# Fitting a nanobody to an acidic face of a DUF2267 protein

How does a binder grip a surface crowded with negative charge? This site, on a DUF2267 domain-containing protein from Rubrobacteraceae, combines glutamate-rich helices with a short loop and nearby arginines. Any partner has to deal with the carboxylates, the exposed backbone and the small nonpolar patches between them.

Target sequence: MQYEEFIDRVQQRAGLDSFSEAEETTQAVLTTLGEYLVGGEGLDLASQLPQGLAEHLRREPPDRPMIYSFPDFLQEIGEREGVNTDEASAHAHAVVSVLQEAVSEGEMDDVRRQFPSEFDPLFD

Starting nanobody (VHH): QVQLVESGGGLVQAGGSLRLSCAASGITSSVRVMAWYRQDPGKQRALVARIYRRGSTDYDDSVKGRFTISRDNAKNTVHLQMNSLKPEDTAVYYCNARLFLEREDYWGQGTQVTVSS

Modelled complex:
């Protein structure tokens, strides 16, 4: 899936007014998702995405454990893009739904395994 | 370098009003969230009001209907209109901002609000 198609699908599913807003939403979600991934899973996921998306998943290990509760994960996304937590929840679901179409099933299974069950709504 | 500078604090009698202002400078990307926090002695800073880039707001229950947060995106400025002030509103008030994609918050120096009986 190419960069522009990914963003177009996000814009449609999240109900965003512009392509630029969908880009910002996608960046906020992927950046926050990438902080949760360990053991090189962020790099593996990034390898299946176009460069404009992949860069948000290539992160150095943080100085502290990046353990989010599901509410804190959504709140962080909202604070990064500038929307409330309810909007961030809808945006996160939209981006992850497009991500599941863009990458292999095996890679998405590896990603899902890193999250506790309270995150299941993100992947449904 | 990002700096937040608060103004508008001071001493006021109960039932009075104050308007806090905070100007952000050194901004290199867009400001996504601006907020006011308060700190009581020996306690952690607590959210008073928050405003998102698209204009949604959050308020602590204790200030709903008395305080109004507003922002000017072009000037990177946030205001807190504080009406019907009570002695329990006495605290140091801090401006807070979050930039696009940044993990860290930026904080002002704080401004004292004192409400006398």
């Amino acid at each position: 899936m190419q960069y522009e198609e990914f963003i177009d699908r996000v814009q449609q599913r999240a109900g965003l007014d512009s392509f630029s807003e969908a880009e910002e939403t996608t960046q906020a979600v992927l950046t926050t998702l990438g902080e949760y991934l360990v053991g090189g899973e962020g790099l593996d996921l990034a390898s299946q995405l176009p460069q404009g998306l992949a860069e948000h998943l290539r992160r150095e290990p943080p100085d502290r454990p990046m353990i989010y509760s599901f509410p804190d994960f959504l709140q962080e996304i909202g604070e990064r893009e500038g929307v409330n937590t309810d909007e961030a929840s809808a945006h996160a679901h939209a981006v992850v739904s497009v991500l599941q179409e863009a990458v292999s099933e095996g890679e998405m299974d590896d990603v899902r395994r890193q999250f506790p069950s309270e995150f299941d709504p993100l992947f449904d | 370098q990002v700096q937040l500078v608060e103004s508008g604090g001071g001493l006021v009698q109960a039932g009075g009003s104050l308007r806090l202002s905070c100007a952000a400078s050194g901004i290199t990307s867009s400001v996504r969230v601006m907020a006011w926090y308060r700190q009581d002695p020996g306690k952690q800073r607590a959210l008073v009001a928050r405003i998102y880039r698209r204009g949604s707001t959050d308020y602590d229950d204790s200030v709903k209907g008395r305080f109004t947060i507003s922002r000017d995106n072009a000037k990177n400025t946030v205001h807190l209109q504080m009406n019907s002030l009570k002695p329990e509103d006495t605290a140091v008030y801090y401006c807070n901002a979050r930039l696009f994609l940044e993990r860290e918050d930026y904080w002002g120096q704080g401004t004292q609000v004192t409400v006398s009986s």

Residues are numbered sequentially along each chain, without an antibody numbering scheme. All structures and effects here come from computation, not from experiment. Each candidate is built from the best design so far, called the reference, and compared with it.

## CDR1 and CDR3 against the target helices

Suppose R32G/L101I/R103Y were introduced into the binder. What would happen to its predicted binding? It would probably weaken. In CDR1, R32 forms a salt bridge with target E24 and hydrogen-bonds to the E81 backbone, whereas glycine only grazes G82. In CDR3, I101 keeps the leucine's contacts with target Q27 and A28, and position 103 moves from target M66 to P62 and R64. Losing the arginine at 32 is a plausible cost, though it is not tested alone.

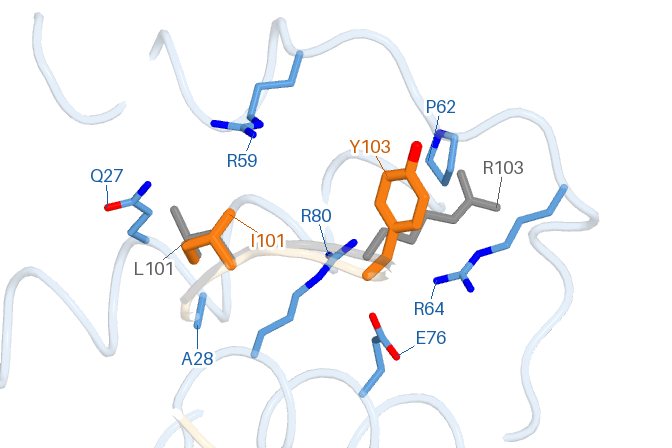
R103Y and L101I near target Q27, A28, P62 and R64, with old side chains in gray, new ones in orange and target residues in blue. Throughout, dashed lines are the polar contacts of just the one model drawn; the discussion ignores those that don't recur across predictions.

## CDR2 and its neighbors along the target loop

Is the V33I/M34Y/R53L variant predicted to bind the target more tightly than the reference? No; modelled binding is far weaker, and no reliable complex emerges. In the reference, CDR1's V33 rests against target E79, M34 makes no steady contact, and CDR2's R53 brushes target G82. Added bulk or lost charge could be responsible, but the contacts cannot say which.

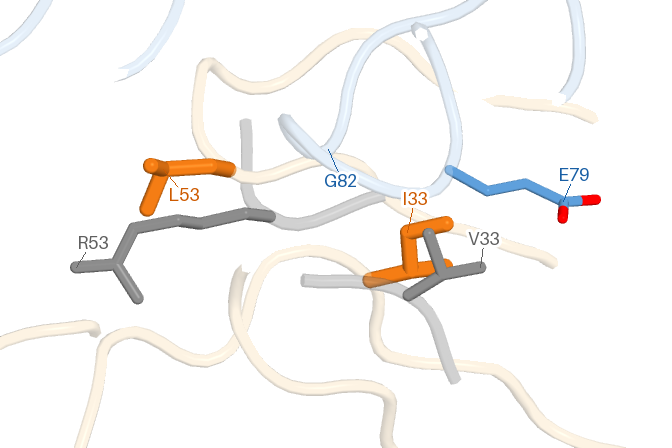
V33I and R53L beside target E79 and G82.

Is the Y52R variant expected to retain less affinity than the reference? Yes, far less, and the model cannot place it with confidence. Binder Y52 lies across the target loop of G82, V83 and N84. These residues are uncharged, so a flat ring probably suits them better than a flexible cation, however acidic the surroundings.

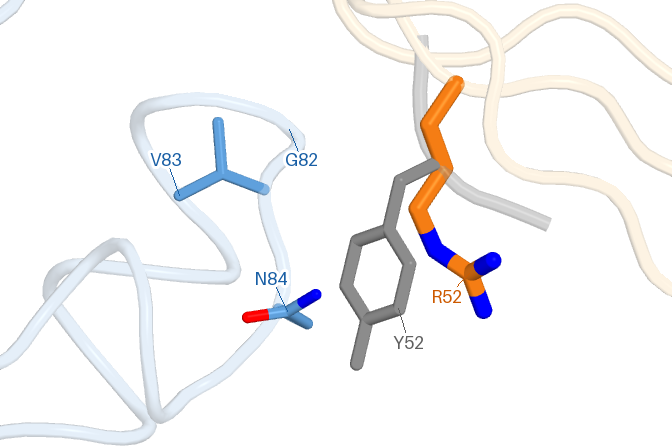
Y52R at target G82, V83 and N84.

Should R53H/R98K/F100L go into the affinity-maturation round? No; it is predicted to undermine binding severely, leaving no dependable binding mode. The reference uses CDR3's R98 to pair with target E76 and E79, and F100 to cover target E24 and Q27, while R53 makes little contact. Lysine offers fewer hydrogen-bond donors than arginine and leucine less surface than phenylalanine, but no single mutation can be blamed.

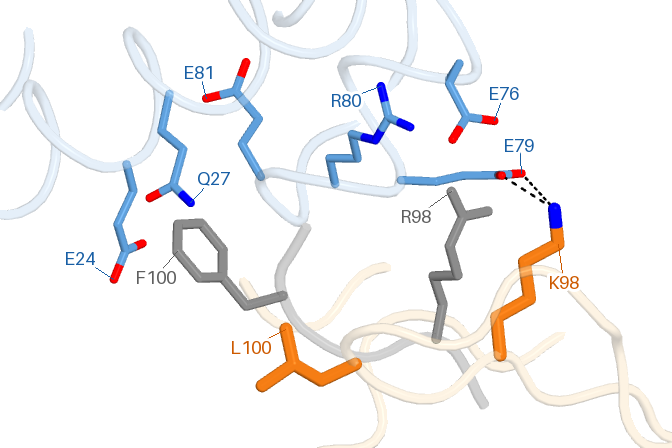
R98K and F100L near target E24, Q27, E76 and E79.

What would M34V/R50K/R53K do to predicted binding? It would likely improve, and this candidate becomes the reference. In CDR2, K50 preserves the arginine's salt bridge with target E79. K53 does much more than its predecessor, pairing with target E24 and hydrogen-bonding to the backbone at E81 and G82. V34, like the methionine, has no steady contact. The lysine at 53 is an appealing explanation, although the gain belongs to the set.

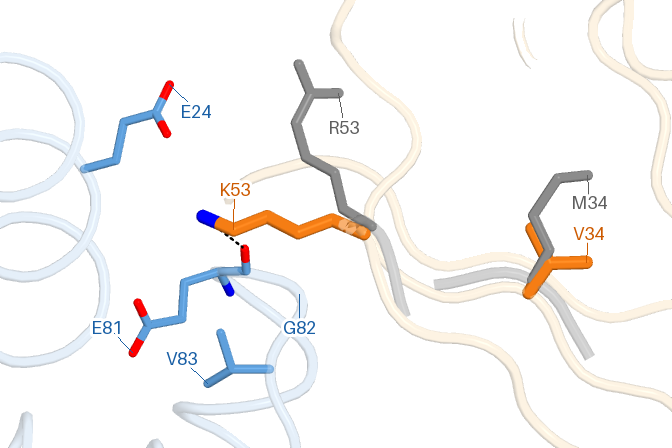
R53K and M34V, with target E24, E81, G82 and V83.

Does Y52F/F100L/L101F bind more tightly than the new reference in the model? No; predicted binding is much weaker, with no trustworthy arrangement of the partners. The mutations remove the hydroxyl from the ring on the target loop, shrink the side chain over target E24, Q27 and E81, and enlarge the one against Q27 and A28. They look conservative, but together they alter much of the packing surface.

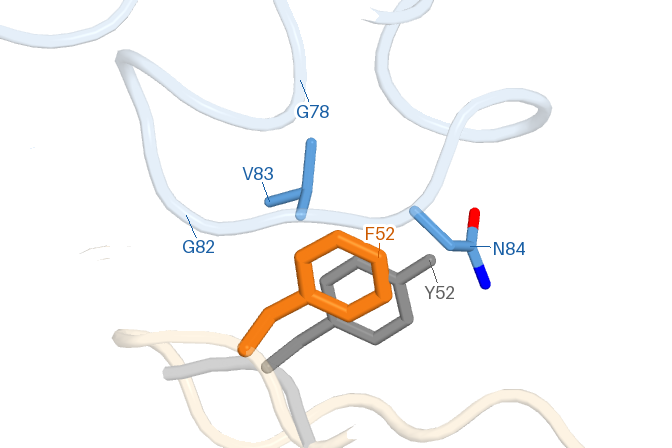
Y52F beside target G78, G82, V83 and N84.

Does the F100Y variant retain less computed affinity than the reference? Yes, it retains less. Binder Y100 hydrogen-bonds to target Q27 but gives up the phenylalanine's packing against E24, Q27 and E81. Binder V33 and K53 also stop packing against target G82. The new polar contact apparently fails to repay the lost fit.

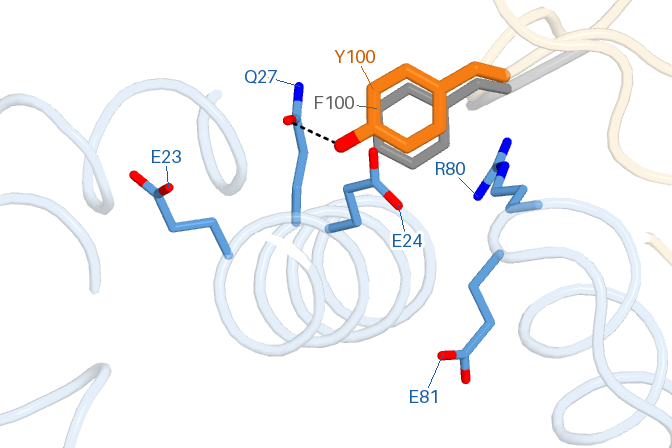
F100Y among target E24, Q27 and E81.

Does R54S belong in the affinity-maturation round? Yes; it is predicted to boost binding, and it is carried forward. In CDR2, R54 reaches out to form salt bridges with target D17 and E21. Serine instead settles against V83 and hydrogen-bonds to E87 and, through its backbone, to G82. Nearby, binder S56 gains contacts with target N84 and E87, although K53 loses its pairing with E24. Close fit along the loop seems to outweigh the salt bridges here.

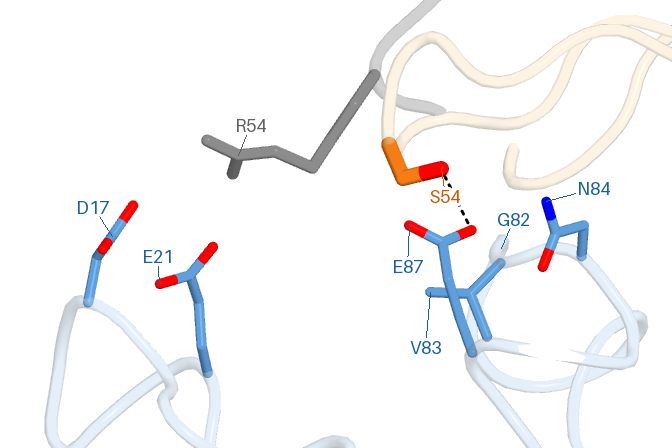
R54S, with target D17, E21, G82, V83 and E87.

## Around target E79 and R80

If the binder took on R103V, how would its modelled binding respond? It would probably weaken. CDR3's R103 sits near the like charge of target R80, and valine removes that apparent strain while touching target P62. However, binder L101 loses its backbone-to-backbone hydrogen bond with R80. The arginine may help hold CDR3 in position, since its own contacts do not explain the result.

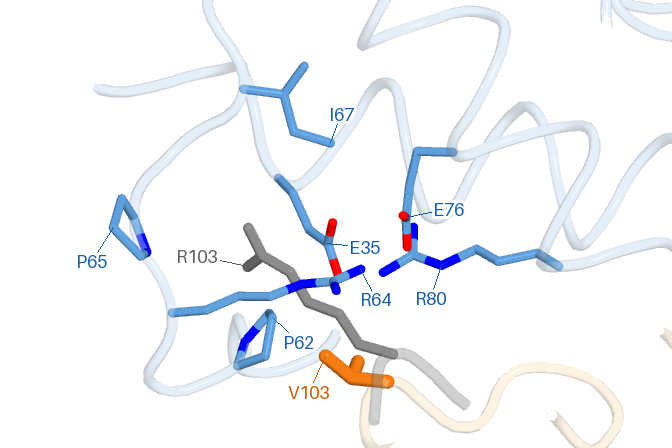
R103V near target P62, R64 and R80.

Is K50Y computed to hold the target more tightly than the reference? No; predicted binding is far weaker, and the model finds no convincing complex. Arginine and lysine at binder position 50 each pair with target E79. Tyrosine is neutral and bulky, which suggests that this spot needs a flexible, positive side chain.

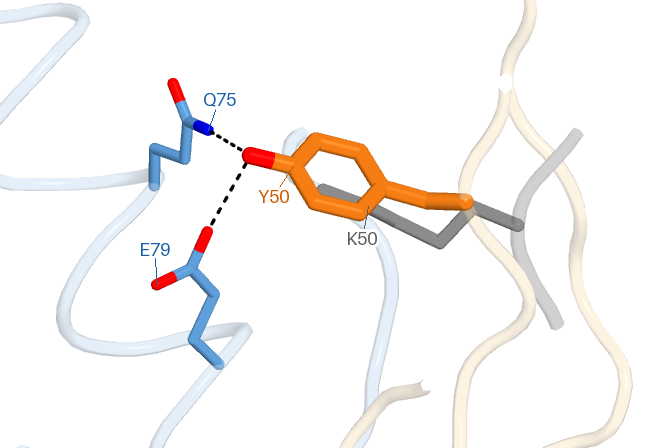
K50Y beside target Q75 and E79.

Is T28V/T57I/D58E predicted to retain less affinity than the reference? No, it is expected to hold more, and it takes over as the reference. Position 28 in CDR1 and position 57 in CDR2 have no steady target contact before or after, and 58 only skims target N84 with either acid. Elsewhere, binder L101 gains a hydrogen bond from its backbone to target R80, while R32 loses its bond to the E81 backbone. These small shifts leave the improvement largely unexplained.

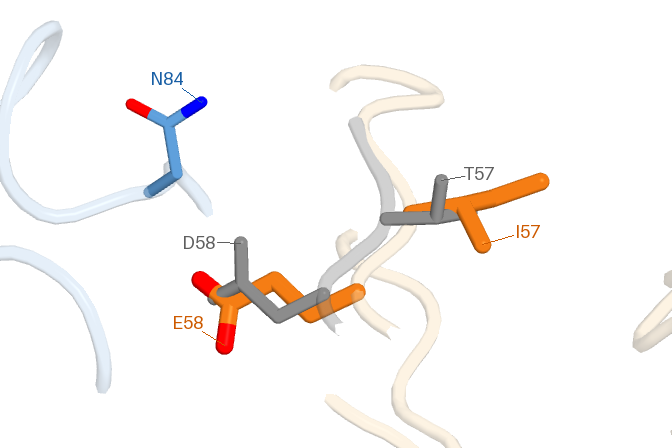
D58E and T57I near target N84.

Should R98Y advance to affinity maturation? No; the prediction is that it undermines binding. Binder Y98 lies against target E79 but cannot replace the arginine's salt bridges with E76 and E79. Binder K50 also loses its pairing with E79. Attraction to these acids appears to be worth more than relief from the nearby positive charge of target R80.

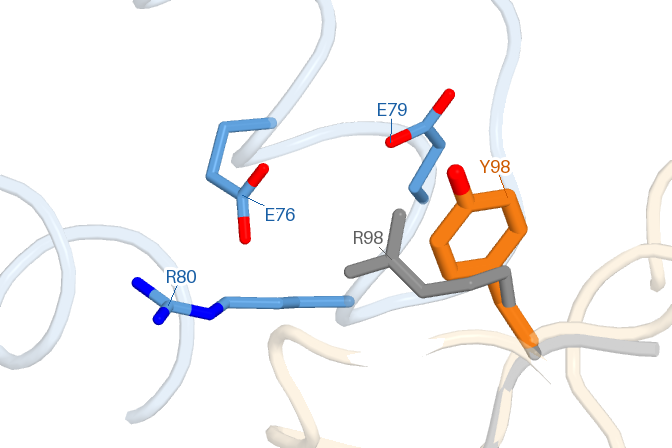
R98Y among target E76, E79 and R80.

## The flanks of the interface

Suppose S54R restored the arginine in the present reference. What would happen to predicted binding? Probably little change at all, so serine stays. This time binder R54 keeps the contacts with target G82 and V83, pairs with E81, and hydrogen-bonds to T25 and the E21 backbone. The bond to target E87 disappears, and binder K53 lets go of G82. The exchange seems even, so serine's earlier advantage probably depends on the surrounding sequence.

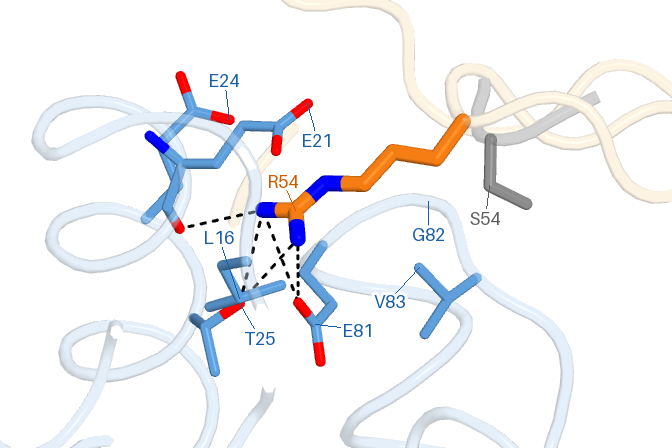
S54R, with target E21, T25, E81, G82 and V83.

Is R32G/R98I/L101D predicted to bind more tightly than the reference? No; computed binding is far weaker. Binder D101 gains salt bridges with target R59 and R80 and a hydrogen bond to Q27, in place of the leucine's packing on Q27 and A28. But G32 and I98 abandon the pairings with target E24, E76 and E79, and binder K50 loses E79 too. Courting the target's arginines does not seem to compensate for deserting its acids.

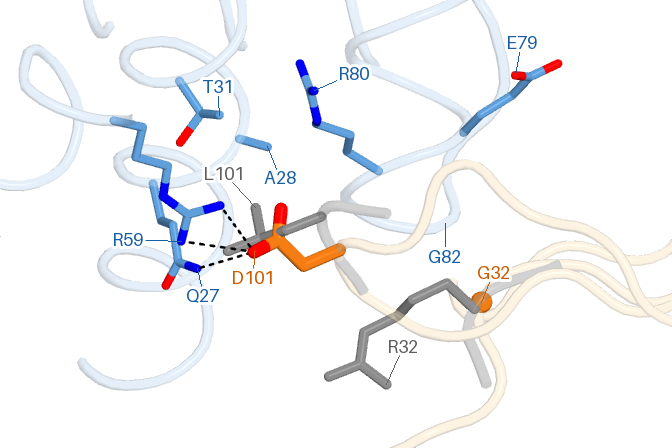
L101D and R32G, with target Q27, A28, R59, R80 and G82.

Does S29G/V33I/S54R retain less modelled affinity than the reference? Yes, much less. In CDR1, position 29 still has no steady contact, and I33 touches target E79 as valine does. Binder R54 pairs with target E21 but lacks serine's hydrogen bonds to G82 and E87, and S56 no longer packs against target N84. Since S54R alone changes little, suspicion falls on the CDR1 mutations or the combination, though the contacts do not account for so large a drop.

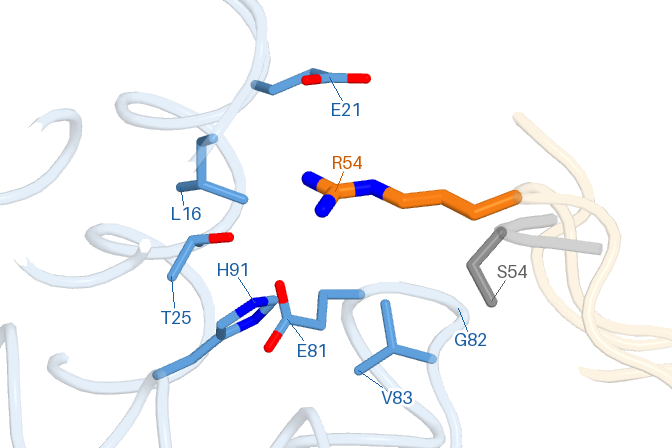
S54R near target E21, G82 and V83.

## The interface as a whole

Which design comes out best? It is the one carrying T28V/M34V/R50K/R53K/R54S/T57I/D58E. It is predicted to bind far better than the starting nanobody, with a confidently modelled interface in which binder K53 again pairs with target E24.

Final sequence: QVQLVESGGGLVQAGGSLRLSCAASGIVSSVRVVAWYRQDPGKQRALVAKIYKSGSIEYDDSVKGRFTISRDNAKNTVHLQMNSLKPEDTAVYYCNARLFLEREDYWGQGTQVTVSS

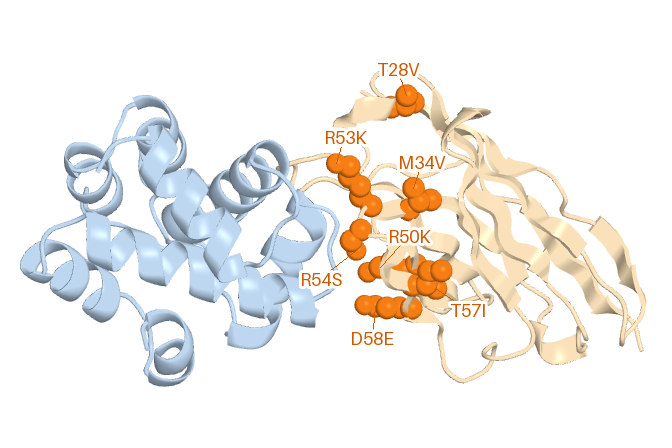
The final complex, with the target in pale blue, the binder in pale orange and side chains that differ from the start as orange spheres.

What does this target want from a binder? The predictions favor positive charge placed directly against its glutamates: lysine or arginine at binder position 50 for E79, and arginine at 98 for E76 and E79. R32 and K53 serve target E24, though neither is tested alone.

Between those charges, the predictions favor close packing. Binder Y52 covers the target's G82–N84 loop, F100 and L101 lie against the helix bearing Q27, and V33 touches E79. Serines at 54 and 56 supply hydrogen bonds to target E87, although arginine at 54 does about as well in the final background.

The models argue against tyrosine at binder positions 50, 98 or 100, arginine at 52, and valine at 103. V33I and F100L merit caution, as each appears only in combinations with large predicted losses. A new hydrogen bond or a relieved repulsion is not favored when it costs the established packing and charge pairing.